The target, a PqqD family protein from Gammaproteobacteria: MTYINQKRKEVRTIQIEQELMLHDPAVHKVYVLNPTAVCVWDLCDGKHTIEQMVAAVSTQFDNTAQADISEDVQQTLDWFSEYGLLEKKGS

The starting design, a 91-residue minibinder: QEPIEIEVIGGSGPNVFAFKPDDDDDDEDYLFFLQTASGKIYLGRFRNGTITAEKVSKEEAEEEIASRPRIPLNSPEAEEAFLRFLYALSQ

Computed backbone of the complex, before any changes:
């Protein structure tokens, strides 16, 4: 997997209360993000490492083990990549 | 015809439905219902090319939709109205 963790410009955000949804008009899909995914998505600017994302999520979820947070962040990035929500880069 | 897909990343998605217009209101094209993962409920009315949306109690929503058949969001017009509902809520 060779994606830089940078959100695609075409993806639009829809915020309803604390619910964040992503609208990808290219595929007619709306994605609902859980709180971890919201935090990770905000950091997908191509300038944050996974460790920095884990640190940010850890600040928001202070009673969760660090290893579990790292796993959640990695899983979230894998979902973003699988759904085509991130910019593609060569390997 | 397939409705808009709502995908959930890492949690439960919202419950979203569209309903037939009120027989007594010739200008109403759609009634939308959205319940967030936290349980908040919103109704939207698409009338004469205009969307209005409001937060309602569960009881109010159930009374409004009880006599209305669901309809699929399977046309460009219905999809646009639904997205305008979401964007109206995003304020």
């Amino acid at each position: 997997m060779t994606y830089i963790n940078q959100k695609r410009k075409e993806v639009r955000t829809i915020q309803i209360e604390q619910e964040l949804m992503l609208h990808d008009p290219a595929v007619h899909k709306v994605y609902v993000l859980n709180p971890t995914a919201v935090c990770v998505w905000d950091l997908c600017d191509g300038k944050h490492t996974i460790e920095q994302m884990v640190a940010a999520v850890s600040t928001q979820f202070d009673n969760t083990a660090q290893a579990d947070i790292s796993e959640d962040v990695q899983q979230t990035l894998d979902w973003f990549s699988e759904y085509g929500l991130l910019e593609k880069k060569g390997s | 015809q397939e409705p808009i897909e709502i995908e959930v990343i890492g949690g439960s998605g919202p419950n979203v439905f569209a309903f037939k217009p009120d027989d007594d209101d010739d200008d109403e094209d759609y009634l939308f219902f959205l319940q967030t993962a936290s349980g908040k409920i919103y109704l939207g009315r698409f009338r004469n090319g205009t969307i209005t949306a409001e937060k309602v109690s569960k009881e109010e929503a159930e009374e409004e939709i009880a006599s209305r058949p669901r309809i699929p969001l399977n046309s460009p017009e219905a999809e646009e109205a639904f997205l305008r509902f979401l964007y109206a809520l995003s304020q």

The site centers on an exposed strand of the target. The binder's first strand pairs with it through backbone hydrogen bonds to Val30 and Val32, while binder Ile9 reaches the target's Tyr31, Leu33, Trp79, Phe80 and Tyr83. The binder's second helix lies across the target's Ile14, Ile16, Met21 and His23, and its sheet meets the target's Glu17 and Glu19.

All the structures and binding outcomes here come from computation, and none has been measured. Each round mutates the best design so far, called the template, and is compared with it.

## Round 1: E7Y

What does an aromatic ring do on the binder's pairing strand? E7Y leaves predicted binding unchanged. Like the glutamate, Tyr7 touches the target's Tyr31 and bonds through its backbone to Val30 and Val32. It also reaches Lys29, to no evident benefit, so the template stays.

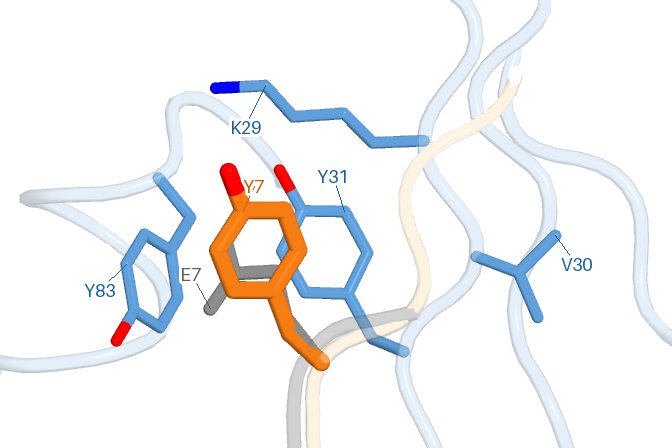
E7Y beside target Lys29, Val30, Tyr31 and Tyr83, with the old side chain gray, the new one orange and the target's residues blue. The close-ups each come from a single predicted structure, whose polar contacts are dashed; only those that persist from model to model count as bonds in the text.

## Round 2: E7Q and L89I

How about an amide there, plus a leucine isomer in the second helix? The predicted effect of E7Q with L89I is neutral. Gln7 adds a hydrogen bond to target Tyr83, and Ile89 rests against target Ile16 as the leucine did. Neither is kept.

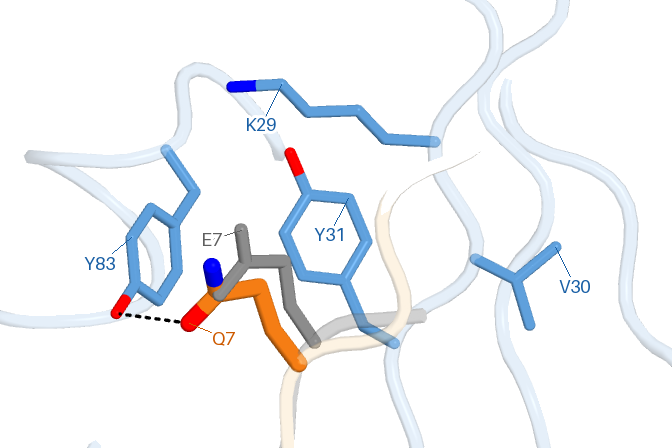
E7Q with target Lys29, Val30, Tyr31 and Tyr83.

## Round 3: Y42F and L83I

What happens when the binder's fourth strand loses a hydroxyl and its second helix gains a β-branched residue? Y42F with L83I makes a better predicted binder. Phe42 still touches target Glu17, but gives up the tyrosine's hydrogen bond to it and the contact with Ile16. Ile83 stays against target His23 and now reaches Val30 too. A snugger nonpolar fit may explain the gain, though neither mutation is tested alone. Both enter the template.

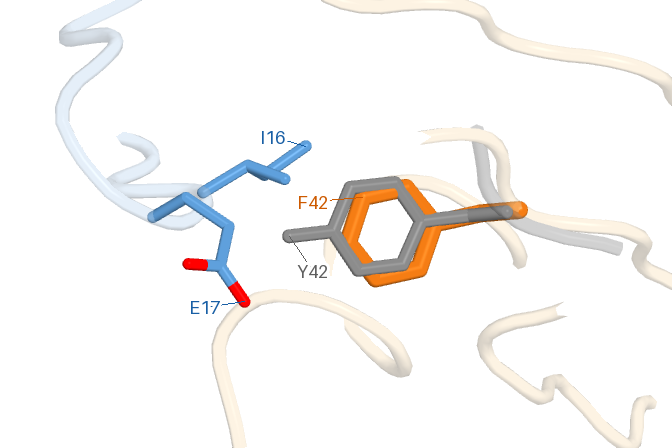
Y42F with target Ile16 and Glu17.

## Round 4: I4L

Does side-chain shape matter in the binder's N-terminal loop? With I4L, predicted binding is unchanged. Neither isoleucine nor leucine makes lasting contact with the target here, and the template keeps Ile4.

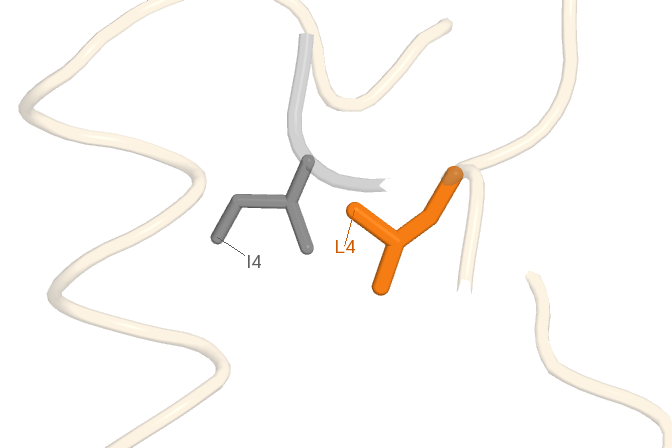
I4L, with the old binder laid onto the new pose and no target residue close enough to draw.

## Round 5: E2P and E7I

What about a proline in that loop and a nonpolar residue on the pairing strand? E2P with E7I is expected to neither help nor hurt. Position 2 stays clear of the target, while Ile7 adds target Lys29 and Tyr83 to its Tyr31 contact. Elsewhere, binder Glu79 gains a hydrogen bond to target His28, and binder Ile9 loses touch with Leu33. These shifts may cancel out, and the pair is dropped.

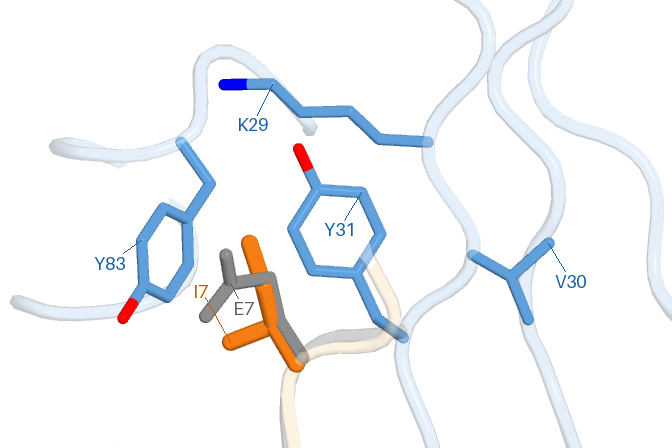
E7I with target Lys29, Val30, Tyr31 and Tyr83.

## Round 6: K40L

Does the binder's fourth strand need a positive charge near target Glu17? K40L makes no difference to predicted binding. The lysine touches Glu17 without a salt bridge, and leucine can do the same. Binder Phe42 slips off Glu17 and Leu86 off target Ile16, at no apparent cost. Lys40 stays.

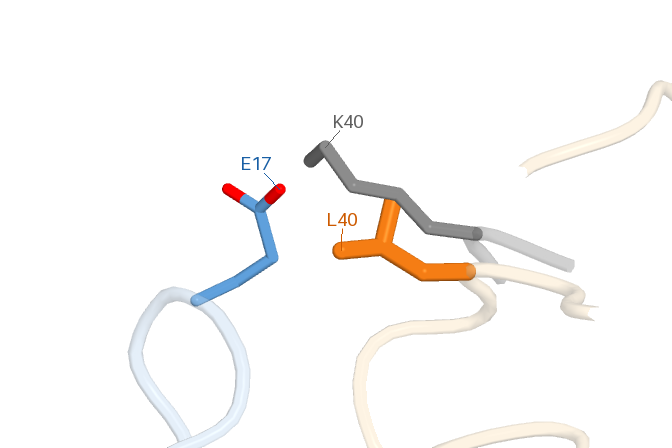
K40L with target Glu17.

## Round 7: I4L and G10T

What if Leu4 comes with a side chain just past the pairing strand? I4L with G10T leaves predicted binding where it was. Leu4 now meets target His28, but Thr10 only grazes target Asn34, and the backbone hydrogen bonds from binder positions 9 and 10 to that residue disappear. One change may offset the other, and neither is carried forward.

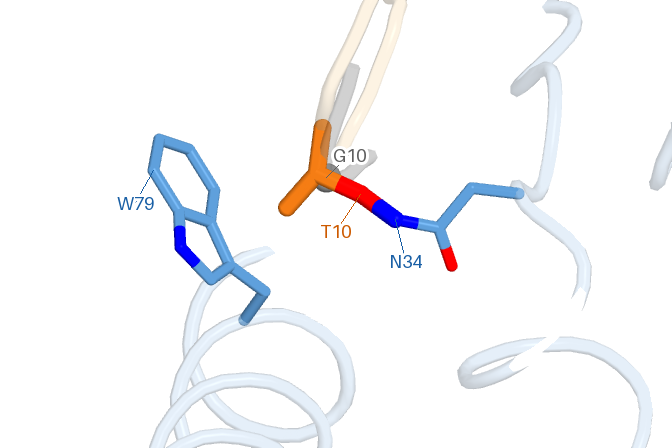
G10T with target Asn34 and Trp79.

## Round 8: K40Y

Would a ring change things at binder position 40? The predicted effect of K40Y is neutral. Tyr40 leans on target Glu17 as the lysine did, and binder Lys55 forms a salt bridge with that glutamate. Position 40 appears tolerant, and the template stands.

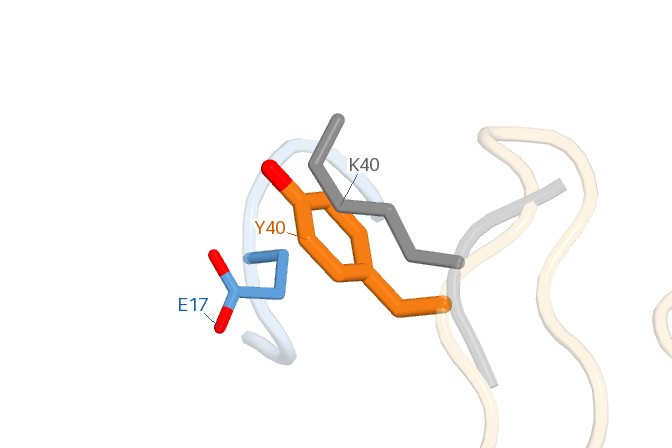
K40Y with target Glu17.

## Round 9: L86T

How does a small polar residue fare in the binder's second helix? L86T is a far poorer predicted binder. Leu86 nestles among the target's Ile14, Ile16, Met21 and Val30, whereas the threonine variant cannot be placed on the target with confidence. Its contacts are therefore unknown, but threonine probably fills this greasy patch badly, and it also favors helices less. Leu86 remains.

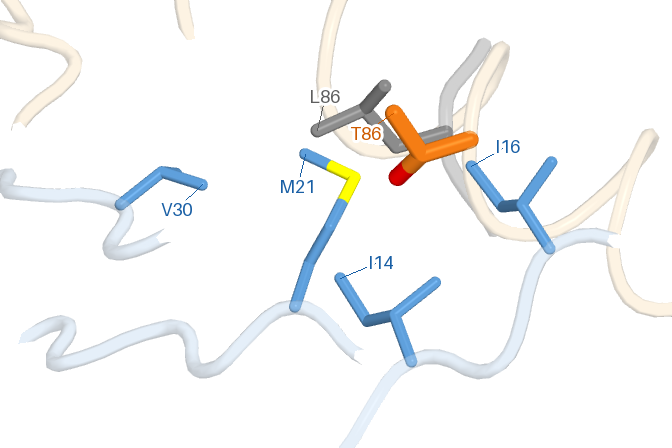
L86T with target Ile14, Ile16, Met21 and Val30.

## Round 10: I9N

Can a polar residue sit among the target's aromatic rings? After I9N, predicted binding is unchanged. Asn9 keeps target Trp79 but loses Tyr31, Leu33, Phe80 and Tyr83. Its side chain hydrogen-bonds to target Asn34, while binder Gly10 loses its own bond there. The new bond may compensate, though the contacts do not fully explain such tolerance. The template keeps Ile9.

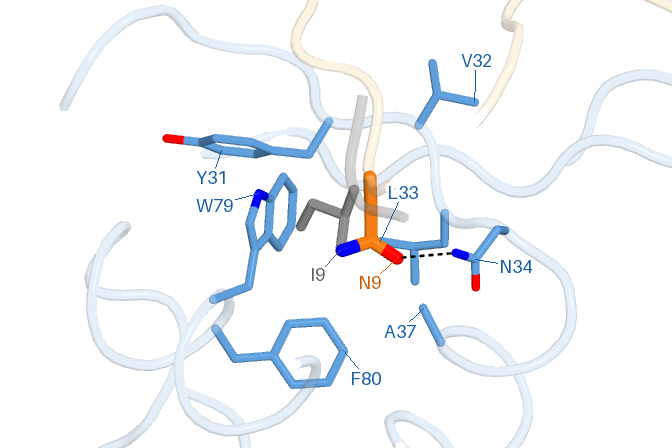
I9N with target Tyr31, Leu33, Asn34, Trp79 and Phe80.

## Round 11: S90P

What does proline do just after the second helix? S90P is expected to hurt. Serine brushes target residues Ile14 to Ile16, and proline brushes Gln15 to Glu17. Binder Gln91 gains contact with Gln15, but Leu86 loses Ile16. That loss was tolerated in round 6, so the cause may instead be proline's rigid backbone distorting the helix end. Ser90 stays.

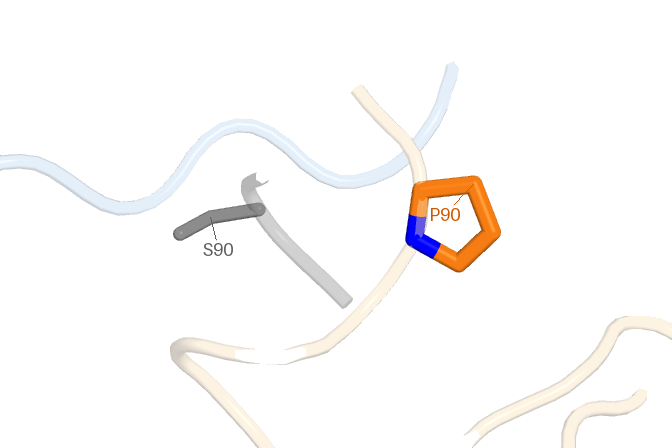
S90P, with the old binder laid onto the new pose and no target residue near enough to show.

## Round 12: E2P and I4L

How do the two N-terminal loop mutations behave together? With E2P and I4L, predicted binding is improved. Previously out of steady contact, position 4 now lies against target His28 and position 2 skims it. Binder Glu5 also gains a backbone hydrogen bond to His28, extending the strand pairing. Since I4L alone did nothing, proline may help by stiffening the loop around the leucine. Both join the template.

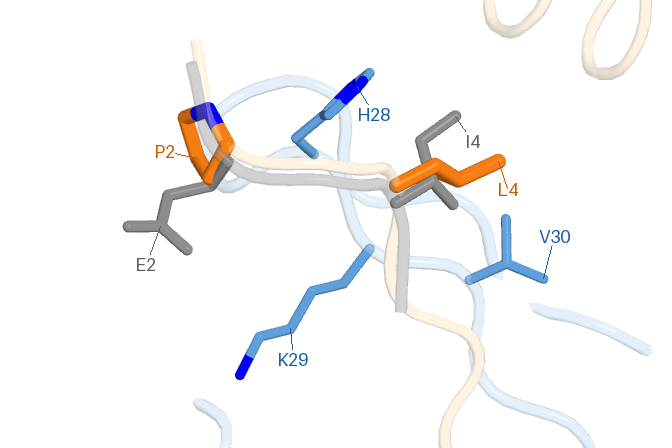
I4L and E2P with target His28, Lys29 and Val30.

## Round 13: L86E

What about a charge at binder position 86? The predicted effect of L86E is negative. Glu86 forms a salt bridge with target Arg12 and a hydrogen bond to His23, but loses Val30, and binder Tyr87 loses Arg12 and Ile14. The new bonds probably cannot repay the cost of putting a carboxylate against Ile14 and Met21. As with threonine, a polar group seems ill-suited here, so leucine stays.

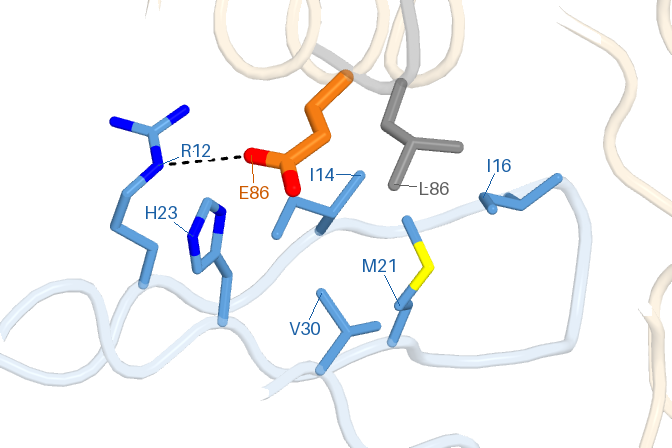
L86E with target Arg12, Ile14, Ile16, Met21, His23 and Val30.

## Round 14: E7I

What does isoleucine at position 7 do alone on the current template? E7I is a better predicted binder. Ile7 preserves the backbone pairing and extends the glutamate's Tyr31 contact to target Lys29 and Tyr83. Isoleucine favors strands and suits aromatic neighbors. Yet it made the same contacts in round 5 without a gain, so the benefit may depend on the neighboring loop, which now includes Leu4. Ile7 is carried forward.

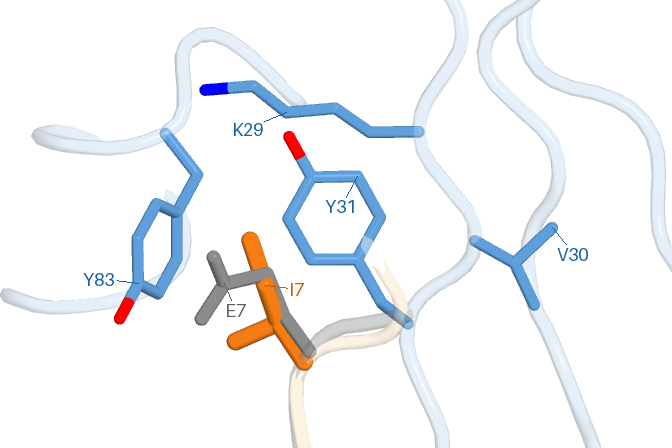
E7I against target Lys29, Val30, Tyr31 and Tyr83.

## Round 15: Y30F

Does a hydroxyl on the binder's third strand matter? Y30F is expected to help. Neither ring makes steady contact with the target, so the interface offers no explanation, and the effect may lie within the binder's own fold. Phe30 enters the template.

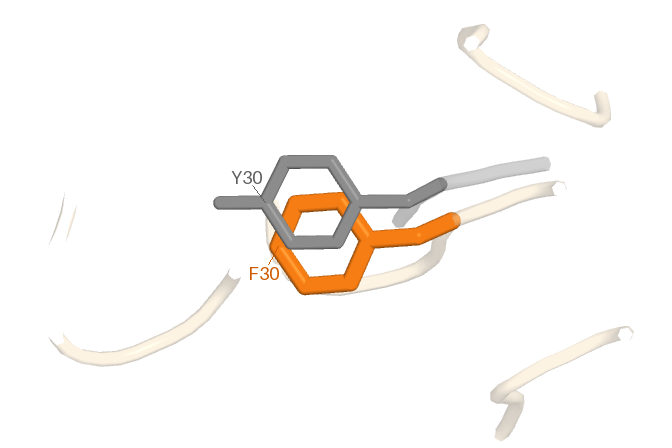
Y30F, with no target residue within drawing range.

## Round 16: L34F and F42Q

What if the binder's sheet gains a ring on one strand and loses one on the next? L34F with F42Q sharply reduces predicted binding. Leu34 only grazes target Ile16, while Phe34 presses against Ile16 and Met21. Gln42 gives up the phenylalanine's Ile16 contact and scarcely reaches Glu17. Crowding at 34 or lost nonpolar cover at 42 could be responsible, and both are discarded.

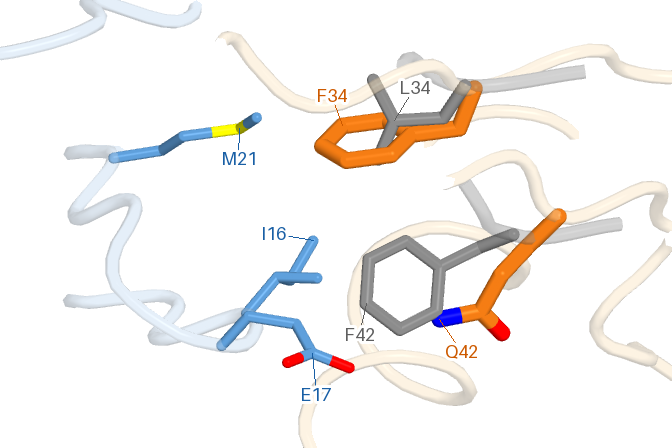
L34F and F42Q with target Ile16, Glu17 and Met21.

## Round 17: V8G

What happens when the pairing strand loses a side chain? V8G gives a poorer predicted binder. Valine and glycine alike make only glancing contact with target Val32, so the likelier cause is a floppier strand. Farther away, binder Phe42 loses target Ile16 and Lys55 loosens its contact with Glu17. Val8 is retained.

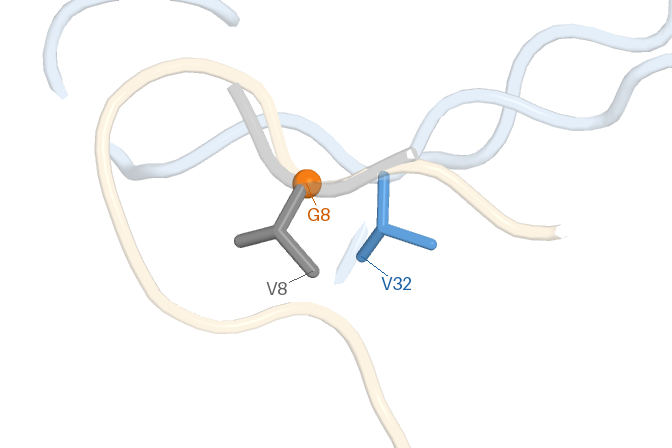
V8G with target Val32.

## Round 18: Y87E

How does an acid fare in the second helix near target Arg12? Y87E reduces predicted binding. Tyr87 spans the target's Arg12, Ile14 and His23 and hydrogen-bonds to the histidine. Glu87 keeps only Ile14 and forms no salt bridge, suggesting that the ring's breadth and hydroxyl are worth more here than a charge. Tyr87 stays.

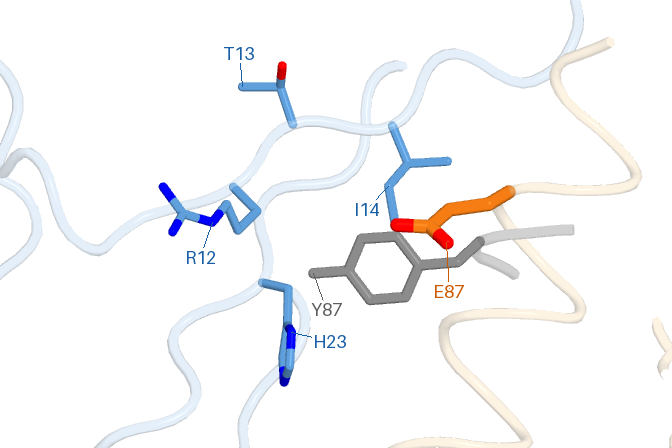
Y87E with target Arg12, Thr13, Ile14 and His23.

## What this target wants

The best design is the template from round 15, carrying E2P, I4L, E7I, Y30F, Y42F and L83I. It is a far better predicted binder than the start, and its interface is modelled with confidence.

Its sequence: QPPLEIIVIGGSGPNVFAFKPDDDDDDEDFLFFLQTASGKIFLGRFRNGTITAEKVSKEEAEEEIASRPRIPLNSPEAEEAFIRFLYALSQ

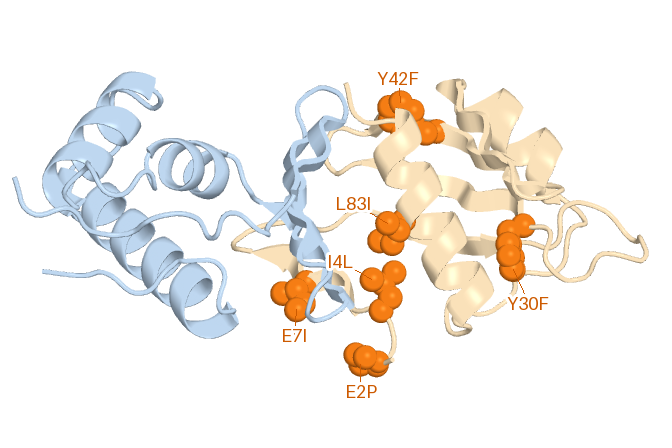
The final complex, with the target pale blue, the binder pale orange and side chains that differ from the start as orange spheres.

The predictions favor a firm binder strand paired with the target from His28 to Asn34. That means Pro2 and Leu4 together leading into it, isoleucine at 7, and valine rather than glycine at 8. Binder Ile9 covers the target's aromatic cluster, although asparagine is tolerated there.

They also favor nonpolar cover for the target's Ile14, Ile16, Met21 and Val30. Binder Leu86 is central, with Tyr87 adding a broad ring and a hydrogen bond to target His23. Phe42 and Ile83 are favored as a pair, Phe30 helps without direct contact, and position 40 accepts varied side chains.

The changes the predictions disfavor are threonine or glutamate at binder position 86, glutamate at 87, proline at 90, glycine at 8, and Phe34 combined with Gln42.